Designing an antibody Fv against a NIPSNAP family containing protein

The target was a NIPSNAP family containing protein with this sequence: MRVFQLRTYTLKTPEAAAQYAEIWYAHITSLKAFHIQTHGVFQPLAHERQVIALVSYPENADVPALGAAYMSSDAFRADMAGFDIAMIEKVEETLLGALPASPLQ

The starting Fv, numbered sequentially along each chain, was: VH: EVQLQQSGAEVVRSGASVKLSCTASGFLLFFFSTHWVKQRPEKGLEWIGWIARFGEIKYVPKFQGKATMTADTSSNTAYLQLSSLTSEDTAVYYCNAVLEYYGARRDYWGQGTLVTVSA VL: DIVMTQSQKFMSTSVGDRVSITCKASQNIDDKLAWYQQKPGQSPKLMIYSASKRYTGVPDRFTGSGSGTDFTLTISNMQSEDLADYFCQQLDDTPYTFGAGTKLELK

Modelled complex:
């Protein structure tokens, strides 16, 4: 069974959130190299300072180890080049299991 | 290549201040917590404090007024400033970058910086 | 502050021995205990975290056990490269205090 993760990034300004949204073009590719699939990247319509991403880990993955490996990777660091990472205020992460009714499995 | 490179040894006079640096290569320090640790031969290891993930600084009361921790995300560098130096401040100072992620840990140490306080 | 006590300052051992190093916390710290190895002139090296989890690259002969207040680092089949100082650190509450260390020496 695949583990899903909802990631909510809160940026200090709406402009920083827009800039961070552009980083996700690179993140989708770098995550794929770690076998982490991106299912969507969203902006909450009522919260202009946030970017929300839904990802999933491979079946039977050691999710903690794989997530830590990605965040400490050269690929992750390269994705952040040119973005002012100090504009990230908060990252909230929730691990999810798909319910039987979910179209995503 | 993951590395925490600390600034070189310091010989400083009593009453002065010193600012030590710790620069990360191969990972972004902002996404790790950065800890500072003091080591004296007869006193062992003392935890000074940390800069949490995403830059929030938390001070340990014992070192408030003595130690000031800062970070510069653009240079991927954390700093430890020690003020009003006395012989008790003569020690090796380590930076330690830690990522804890759902029970997985990445743990990196700098090589240490010797601070010698002269009279 | 949480006091971490390593009651043995020195321990004499031989290659091939089973060695147990103890660490006692002054209050319950659950499993929030790390063990470090330090050799002269080197920075500390993480061996065990969360009381019992081996860090990447640490040989199977290193085993951490315990929870609450009483913790043990066990080295089975002691090797010459394992001669070092060993420190525990609690990570339950700031300041994240260390034990005074235990030095392994050859008999």
């Amino acid at each position: 069974m695949r583990v899903f993760q909802l990631r909510t990034y809160t940026l200090k300004t709406p402009e920083a959130a827009a800039q961070y949204a552009e980083i996700w073009y690179a993140h989708i590719t770098s995550l794929k190299a770690f076998h982490i699939q991106t299912h969507g990247v969203f902006q909450p319509l009522a919260h202009e300072r946030q970017v929300i991403a839904l990802v999933s880990y491979p079946e039977n993955a050691d999710v903690p180890a794989l997530g830590a490996a990605y965040m400490s990777s050269d690929a992750f660091r390269a994705d952040m080049a040119g973005f002012d990472i100090a504009m990230i205020e908060k990252v909230e992460e929730t691990l999810l299991g798909a319910l039987p009714a979910s179209p995503l499995q | 290549e993951v590395q925490l490179q600390q600034s070189g040894a310091e010989v400083v006079r009593s009453g002065a201040s010193v600012k030590l640096s710790c620069t990360a290569s191969g990972f972004l320090l902002f996404f790790f917590s950065t800890h500072w640790v003091k080591q004296r031969p007869e006193k062992g290891l003392e935890w000074i404090g940390w800069i949490a993930r995403f830059g929030e600084i938390k001070y340990v009361p014992k070192f408030q007024g003595k130690a000031t921790m800062t970070a510069d995300t653009s240079s991927n560098t954390a700093y430890l400033q020690l003020s009003s130096l006395t012989s008790e401040d003569t020690a090796v100072y380590y930076c330690n970058a830690v990522l804890e992620y759902y029970g997985a840990r990445r743990d990196y140490w700098g090589q240490g910086t010797l601070v010698t306080v002269s009279a | 502050d949480i006091v971490m006590t390593q009651s043995q300052k020195f321990m004499s051992t031989s290659v091939g021995d089973r060695v147990s190093i103890t660490c006692k916390a002054s209050q319950n710290i659950d499993d929030k205990l790390a063990w470090y190895q330090q050799k002269p002139g080197q920075s500390p090296k993480l061996m065990i975290y969360s009381a019992s989890k081996r860090y990447t690259g640490v040989p199977d002969r290193f085993t951490g056990s315990g929870s609450g207040t009483d913790f043990t680092l066990t080295i089975s089949n002691m090797q010459s490269e394992d001669l070092a100082d060993y420190f525990c650190q609690q990570l339950d509450d700031t300041p994240y205090t260390f034990g005074a260390g235990t030095k392994l020496e050859l008999k």

Every structure and binding effect described here came from computer prediction, and none was measured.

The first round paired VH G26→P in CDR-H1 with VH Y101→F in CDR-H3. The glycine had grazed target S72, D74 and R77, while the tyrosine had hydrogen-bonded to target Q5, R7 and E93 and rested against P64, G67, A68 and M71. Predicted binding was greatly reduced, so the starting design remained the reference. The proline met target D74 and R77, and the phenylalanine kept the ring's packing but lost its hydrogen bonds. The missing hydroxyl was a likely cause, though the proline may have contributed.

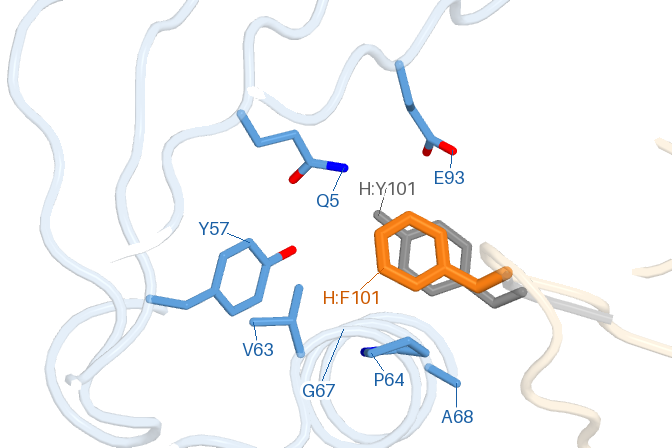
VH Y101→F is shown near target Q5, P64 and E93, with the old side chain gray, the new one orange and target residues blue. Here and below, any dashes link polar atoms that lie close in one sampled model; some don't hold up in repeat predictions, and the text doesn't count them.

Round two combined VH F27→I, F54→Y and L99→V. VH F27 had only brushed the target, VH F54 in CDR-H2 had lain against target I88 and V91, and VH L99 against helical target residues A68 and M71. The calculation strongly disfavored the set. No reliable pose emerged, so contacts could not explain the loss.

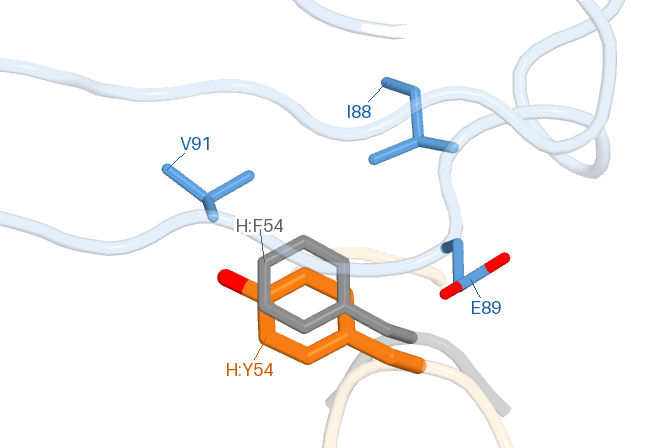
VH F54→Y is overlaid on the earlier pose beside target I88, E89 and V91.

In round three, VH F30→N replaced a ring touching target I85 and A86, and VH L99→W enlarged the residue on target A68 and M71. The pair was expected to reduce affinity sharply. The complex could not be modelled with confidence, but lost nonpolar contact or crowding against the helix was plausible.

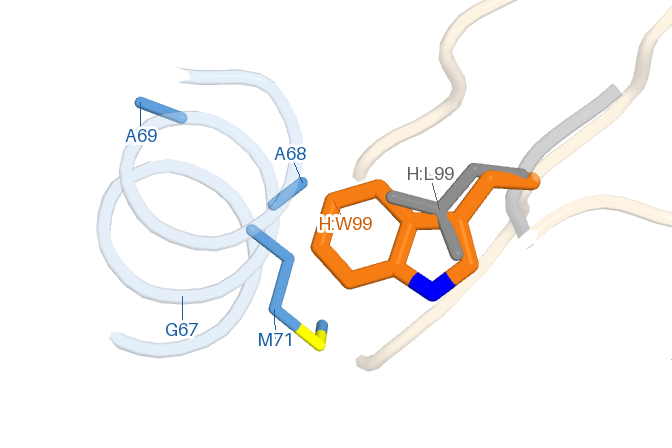
VH L99→W is placed on the earlier pose near target A68, A69 and M71.

Round four brought VH L99→M, facing target A68 and M71, together with VH Y101→P, at the tyrosine bonded to target Q5, R7 and E93. Predicted binding fell steeply, and the pose was uncertain. Proline has neither an aromatic ring nor a hydroxyl and constrains the backbone, which made it the likelier cause.

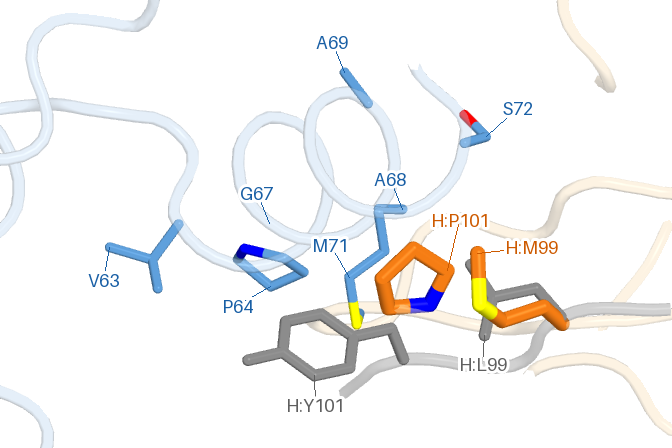
VH Y101→P and L99→M are superimposed on the earlier pose by target P64, A68 and M71.

Round five changed CDR-H3 with VH Y102→M and R106→I. The tyrosine had contacted target P64 and L95, and the arginine target A69. Predicted binding was improved, and this design became the reference. The methionine kept the tyrosine's partners, while the isoleucine settled on target A68. Aliphatic side chains may have suited these nonpolar surfaces better, although neither mutation was tested alone.

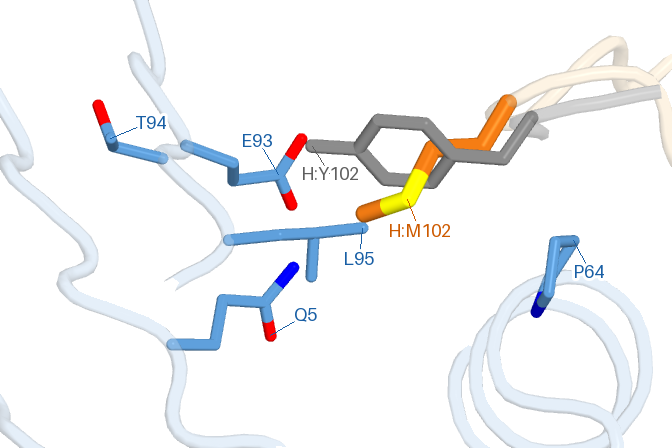
VH Y102→M appears with target P64, E93 and L95.

Round six tried VH F30→Y, where the ring had touched target I85 and A86, and VH F54→N, where it had covered target I88 and V91. The calculation heavily disfavored the pair and gave no dependable pose. A small polar asparagine was perhaps a poor partner for those two hydrophobic target side chains.

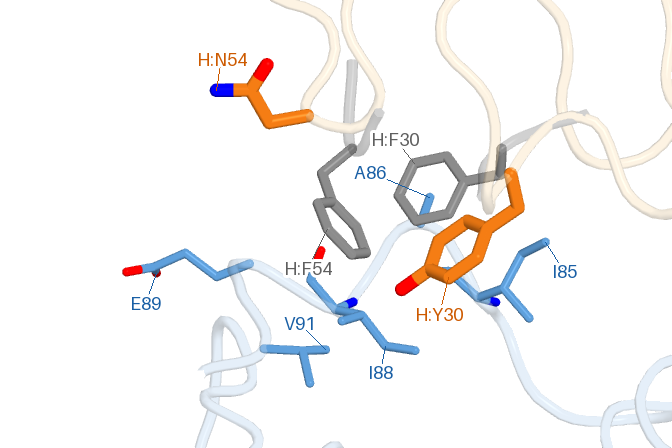
VH F30→Y and F54→N are overlaid on the earlier pose near target I85, A86, I88 and V91.

In round seven, VH L99→F and I106→L altered two residues resting on target A68, the first also reaching target M71. These were expected to reduce affinity substantially. With no trustworthy pose, one could only suspect that the helix left little room for a ring or for different branching.

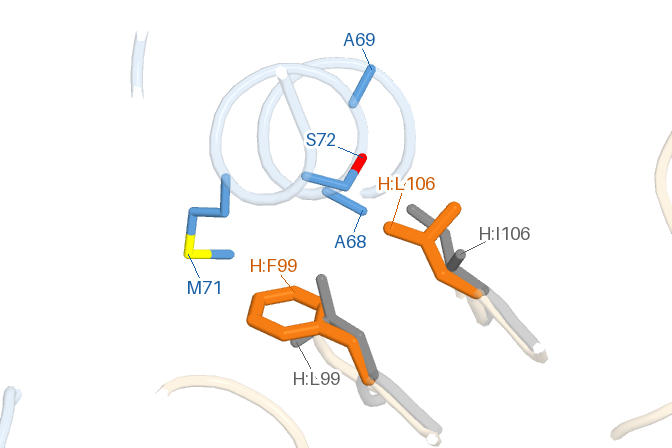
VH L99→F and I106→L are set on the earlier pose beside target A68, M71 and S72.

Round eight made three CDR-H1 mutations, VH G26→N, F30→Y and F31→Y. The glycine had lain loosely by target D74, VH F30 had touched target I85 and A86, and VH F31 had nestled among target F76, M80, I85 and I88. The calculation favored the trio, and all three entered the reference. VH N26 packed against target D74 and formed a hydrogen bond between their backbones. VH Y30 kept its packing, added target I88 and hydrogen-bonded to the backbone of target A86 and I88, while VH Y31 exchanged target M80 for M71. Adding hydrogen bonds while retaining aromatic packing probably helped. The presence of VH Y30 here also pointed to VH N54 as the trouble in round six.

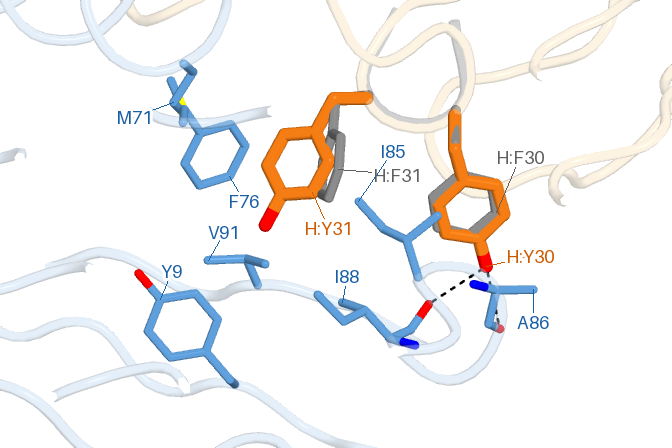
VH F31→Y and F30→Y are shown among target M71, F76, I85, A86 and I88.

Round nine introduced VH L28→I and Y30→E. The leucine had sat against target F76, R77, M80 and I85, and the tyrosine against target I85, A86 and I88. Predicted binding was much reduced, with no convincing placement of the Fv. Branching nearer the backbone may have spoiled the leucine's fit, or a charge may have been unwelcome beside nonpolar residues.

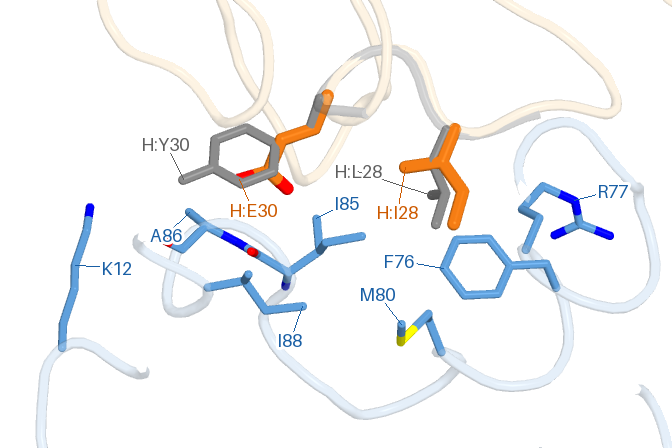
VH L28→I and Y30→E are laid over the earlier pose near target F76, M80, I85 and A86.

Round ten combined VH Y31→R, R53→D and Y108→N. VH Y31 had contacted target M71, F76, I85 and I88, whereas the other two had merely skimmed target M71 and S72, respectively. The set was strongly disfavored by the calculation. VH R31 retained only target I85, the other new residues made no steady contact, and VH Y30 lost its packing on target I88. Putting a charge into a hydrophobic patch was the most evident explanation.

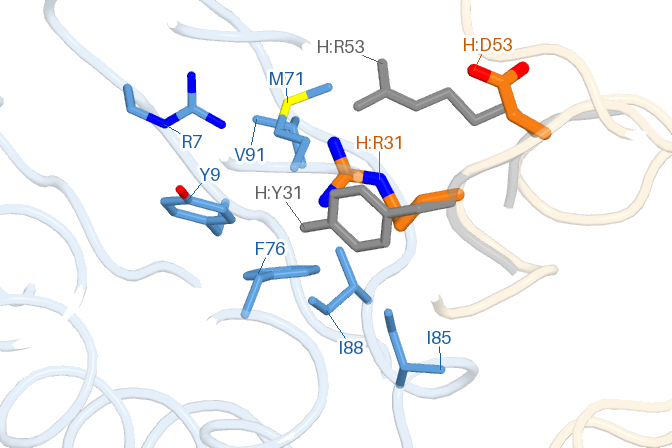
VH Y31→R and R53→D are drawn with target M71, F76, I85 and I88.

Round eleven tested VH Y30→F and Y31→W. The first tyrosine had bonded to the backbone of target A86 and I88, and the second had lain among target M71, F76, I85 and I88. The pair was expected to enhance affinity and was carried into the reference. The tryptophan kept those partners, but VH F30 only grazed target I85. Nearby, VH F54 traded target K90 for I85, and framework residue VH T73 left target A86. Perhaps the larger indole filled the hydrophobic patch well enough to outweigh the lost hydrogen bonds, though the contacts alone did not explain the gain.

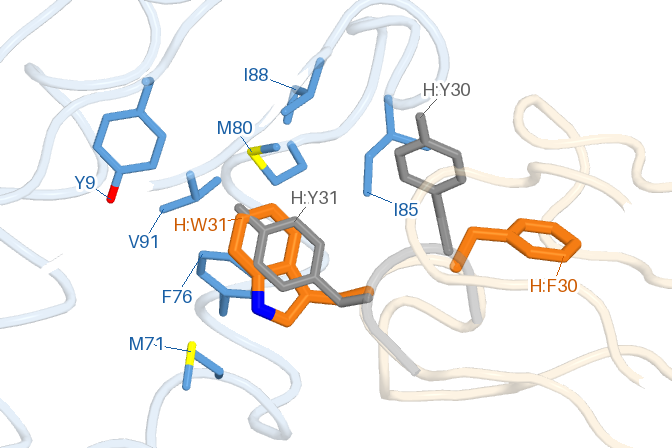
VH Y31→W and Y30→F appear beside target M71, F76, M80, I85 and I88.

In round twelve came VH F27→L, L28→H and A104→L. The phenylalanine had been marginal to the interface, the leucine had pressed on target R77, M80 and I85, and the alanine on target P64. Predicted binding dropped markedly, and the pose was unresolved. A polar histidine against methionine and isoleucine, or extra bulk against proline, could have been responsible.

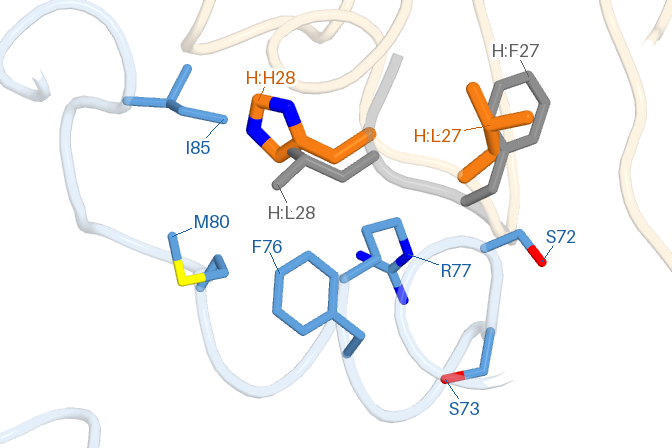
VH L28→H and F27→L are overlaid on the earlier pose by target S72, R77, M80 and I85.

Round thirteen joined VH F54→P, Y101→F and Y108→I. VH F54 had covered target I85, I88 and V91, VH Y101 had bonded to target Q5, R7 and E93, and VH Y108 had brushed target S72. The calculation strongly disfavored them and yielded no secure pose. This again fitted a need for the VH Y101 hydroxyl, but losing the CDR-H2 ring was also a credible cause.

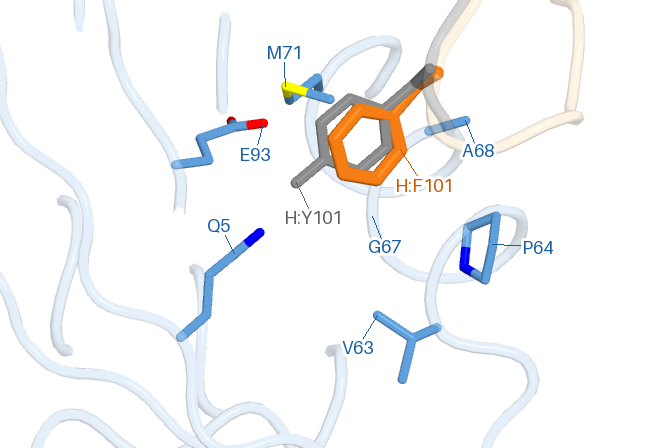
VH Y101→F is placed on the earlier pose near target Q5, P64, M71 and E93.

Round fourteen made VH L28→V, at the contact with target R77, M80 and I85, and VH F54→I, at the contact with target I85, I88 and V91. Predicted binding was greatly reduced. The valine touched target F76, R77 and M80 but no longer I85, the isoleucine found no stable partner, and VH T73 also lost target I85. Hydrophobicity alone seemed insufficient here, since the smaller side chains apparently lacked the reach.

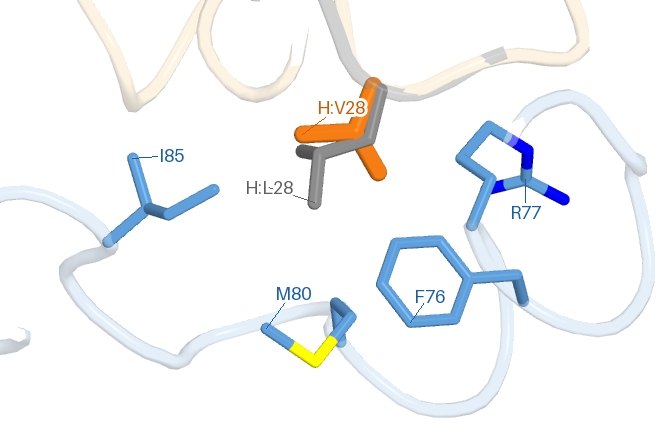
VH L28→V is shown with target F76, R77, M80 and I85.

Round fifteen paired VH L28→T with I106→M. The leucine had leaned on target R77, M80 and I85, and the isoleucine by then on target A68 and S72. The mutations were expected to reduce affinity considerably. No clear pose was available, but a short polar threonine probably could not reproduce the leucine's packing.

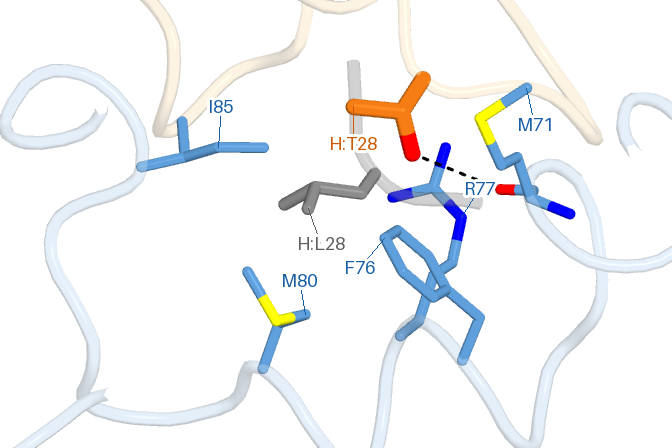
VH L28→T is superimposed on the earlier pose beside target R77, M80 and I85.

Round sixteen tried VH F30→L, Y101→N and A104→R. The phenylalanine had scarcely met target I85, the tyrosine had bonded to target Q5, R7 and E93, and the alanine had touched target P64. Predicted binding was far weaker, and the arrangement remained uncertain. Asparagine was likely too short to replace the tyrosine, and arginine may have crowded the proline.

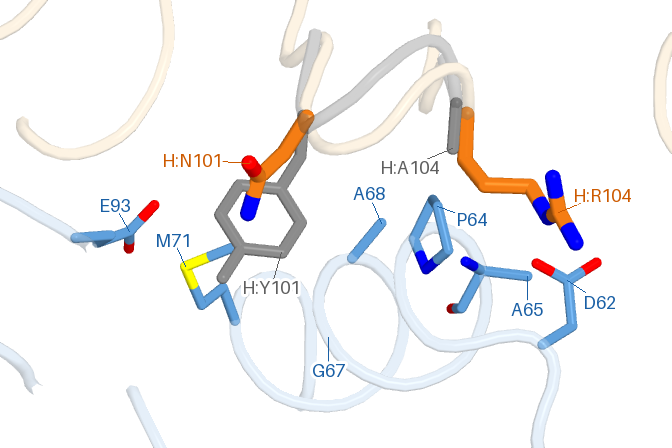
VH Y101→N and A104→R are set on the earlier pose near target D62, P64, A68 and E93.

Round seventeen combined VH F32→W, at a ring resting on target S72, with VH M102→Y, at a methionine contacting target V63, P64 and L95. The calculation heavily disfavored the pair, leaving no reliable contacts to inspect. Because VH Y102 had been accommodated in the starting complex, the bulky tryptophan was a suspect, although the reversion may also have undone an earlier gain.

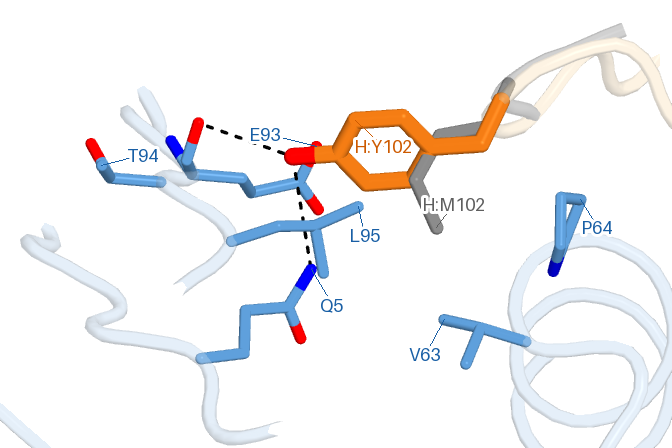
VH M102→Y is overlaid on the earlier pose by target V63, P64 and L95.

The best design overall was therefore the reference from round eleven, carrying VH G26→N, F31→W, Y102→M and R106→I, with VL unchanged. Its interface was modelled with confidence, and its predicted binding was greatly improved over the start.

Its sequence was: VH: EVQLQQSGAEVVRSGASVKLSCTASNFLLFWFSTHWVKQRPEKGLEWIGWIARFGEIKYVPKFQGKATMTADTSSNTAYLQLSSLTSEDTAVYYCNAVLEYMGARIDYWGQGTLVTVSA VL: DIVMTQSQKFMSTSVGDRVSITCKASQNIDDKLAWYQQKPGQSPKLMIYSASKRYTGVPDRFTGSGSGTDFTLTISNMQSEDLADYFCQQLDDTPYTFGAGTKLELK

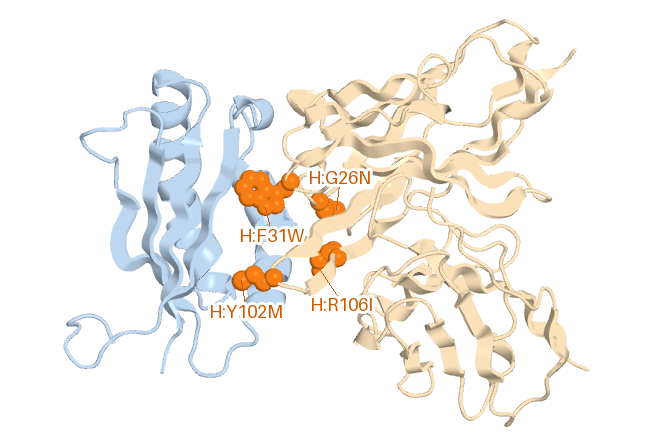
The whole final complex is shown with the target pale blue, the binder pale orange and the side chains that differ from the start as orange spheres.

So what did this target want from a binder? The predictions favored a largely hydrophobic VH surface with a few well-placed hydrogen bonds. On the patch around target F76, M80, I85, I88 and V91, they favored leucine at VH 28, a large aromatic such as tryptophan at VH 31, and phenylalanine at VH 54. Every favored design also kept an aromatic at VH 30. At the edges, VH N26 bonded through its backbone to target D74, and VH T73 bonded to target D84.

Along the helix from target V63 to S72, the predictions favored tyrosine at VH 101, with its ring on the helix and hydrogen bonds to target Q5, R7 and E93. Around it, they favored the nonpolar side chains of VH F32, L99, M102, A104 and I106.

The calculations disfavored designs that removed the VH Y101 hydroxyl, put a charge at VH 30 or 31, enlarged VH F32 or A104, or replaced VH L28, F54 or L99, even with similar residues. Because mutations always came in groups, each of these preferences remained an inference from combinations.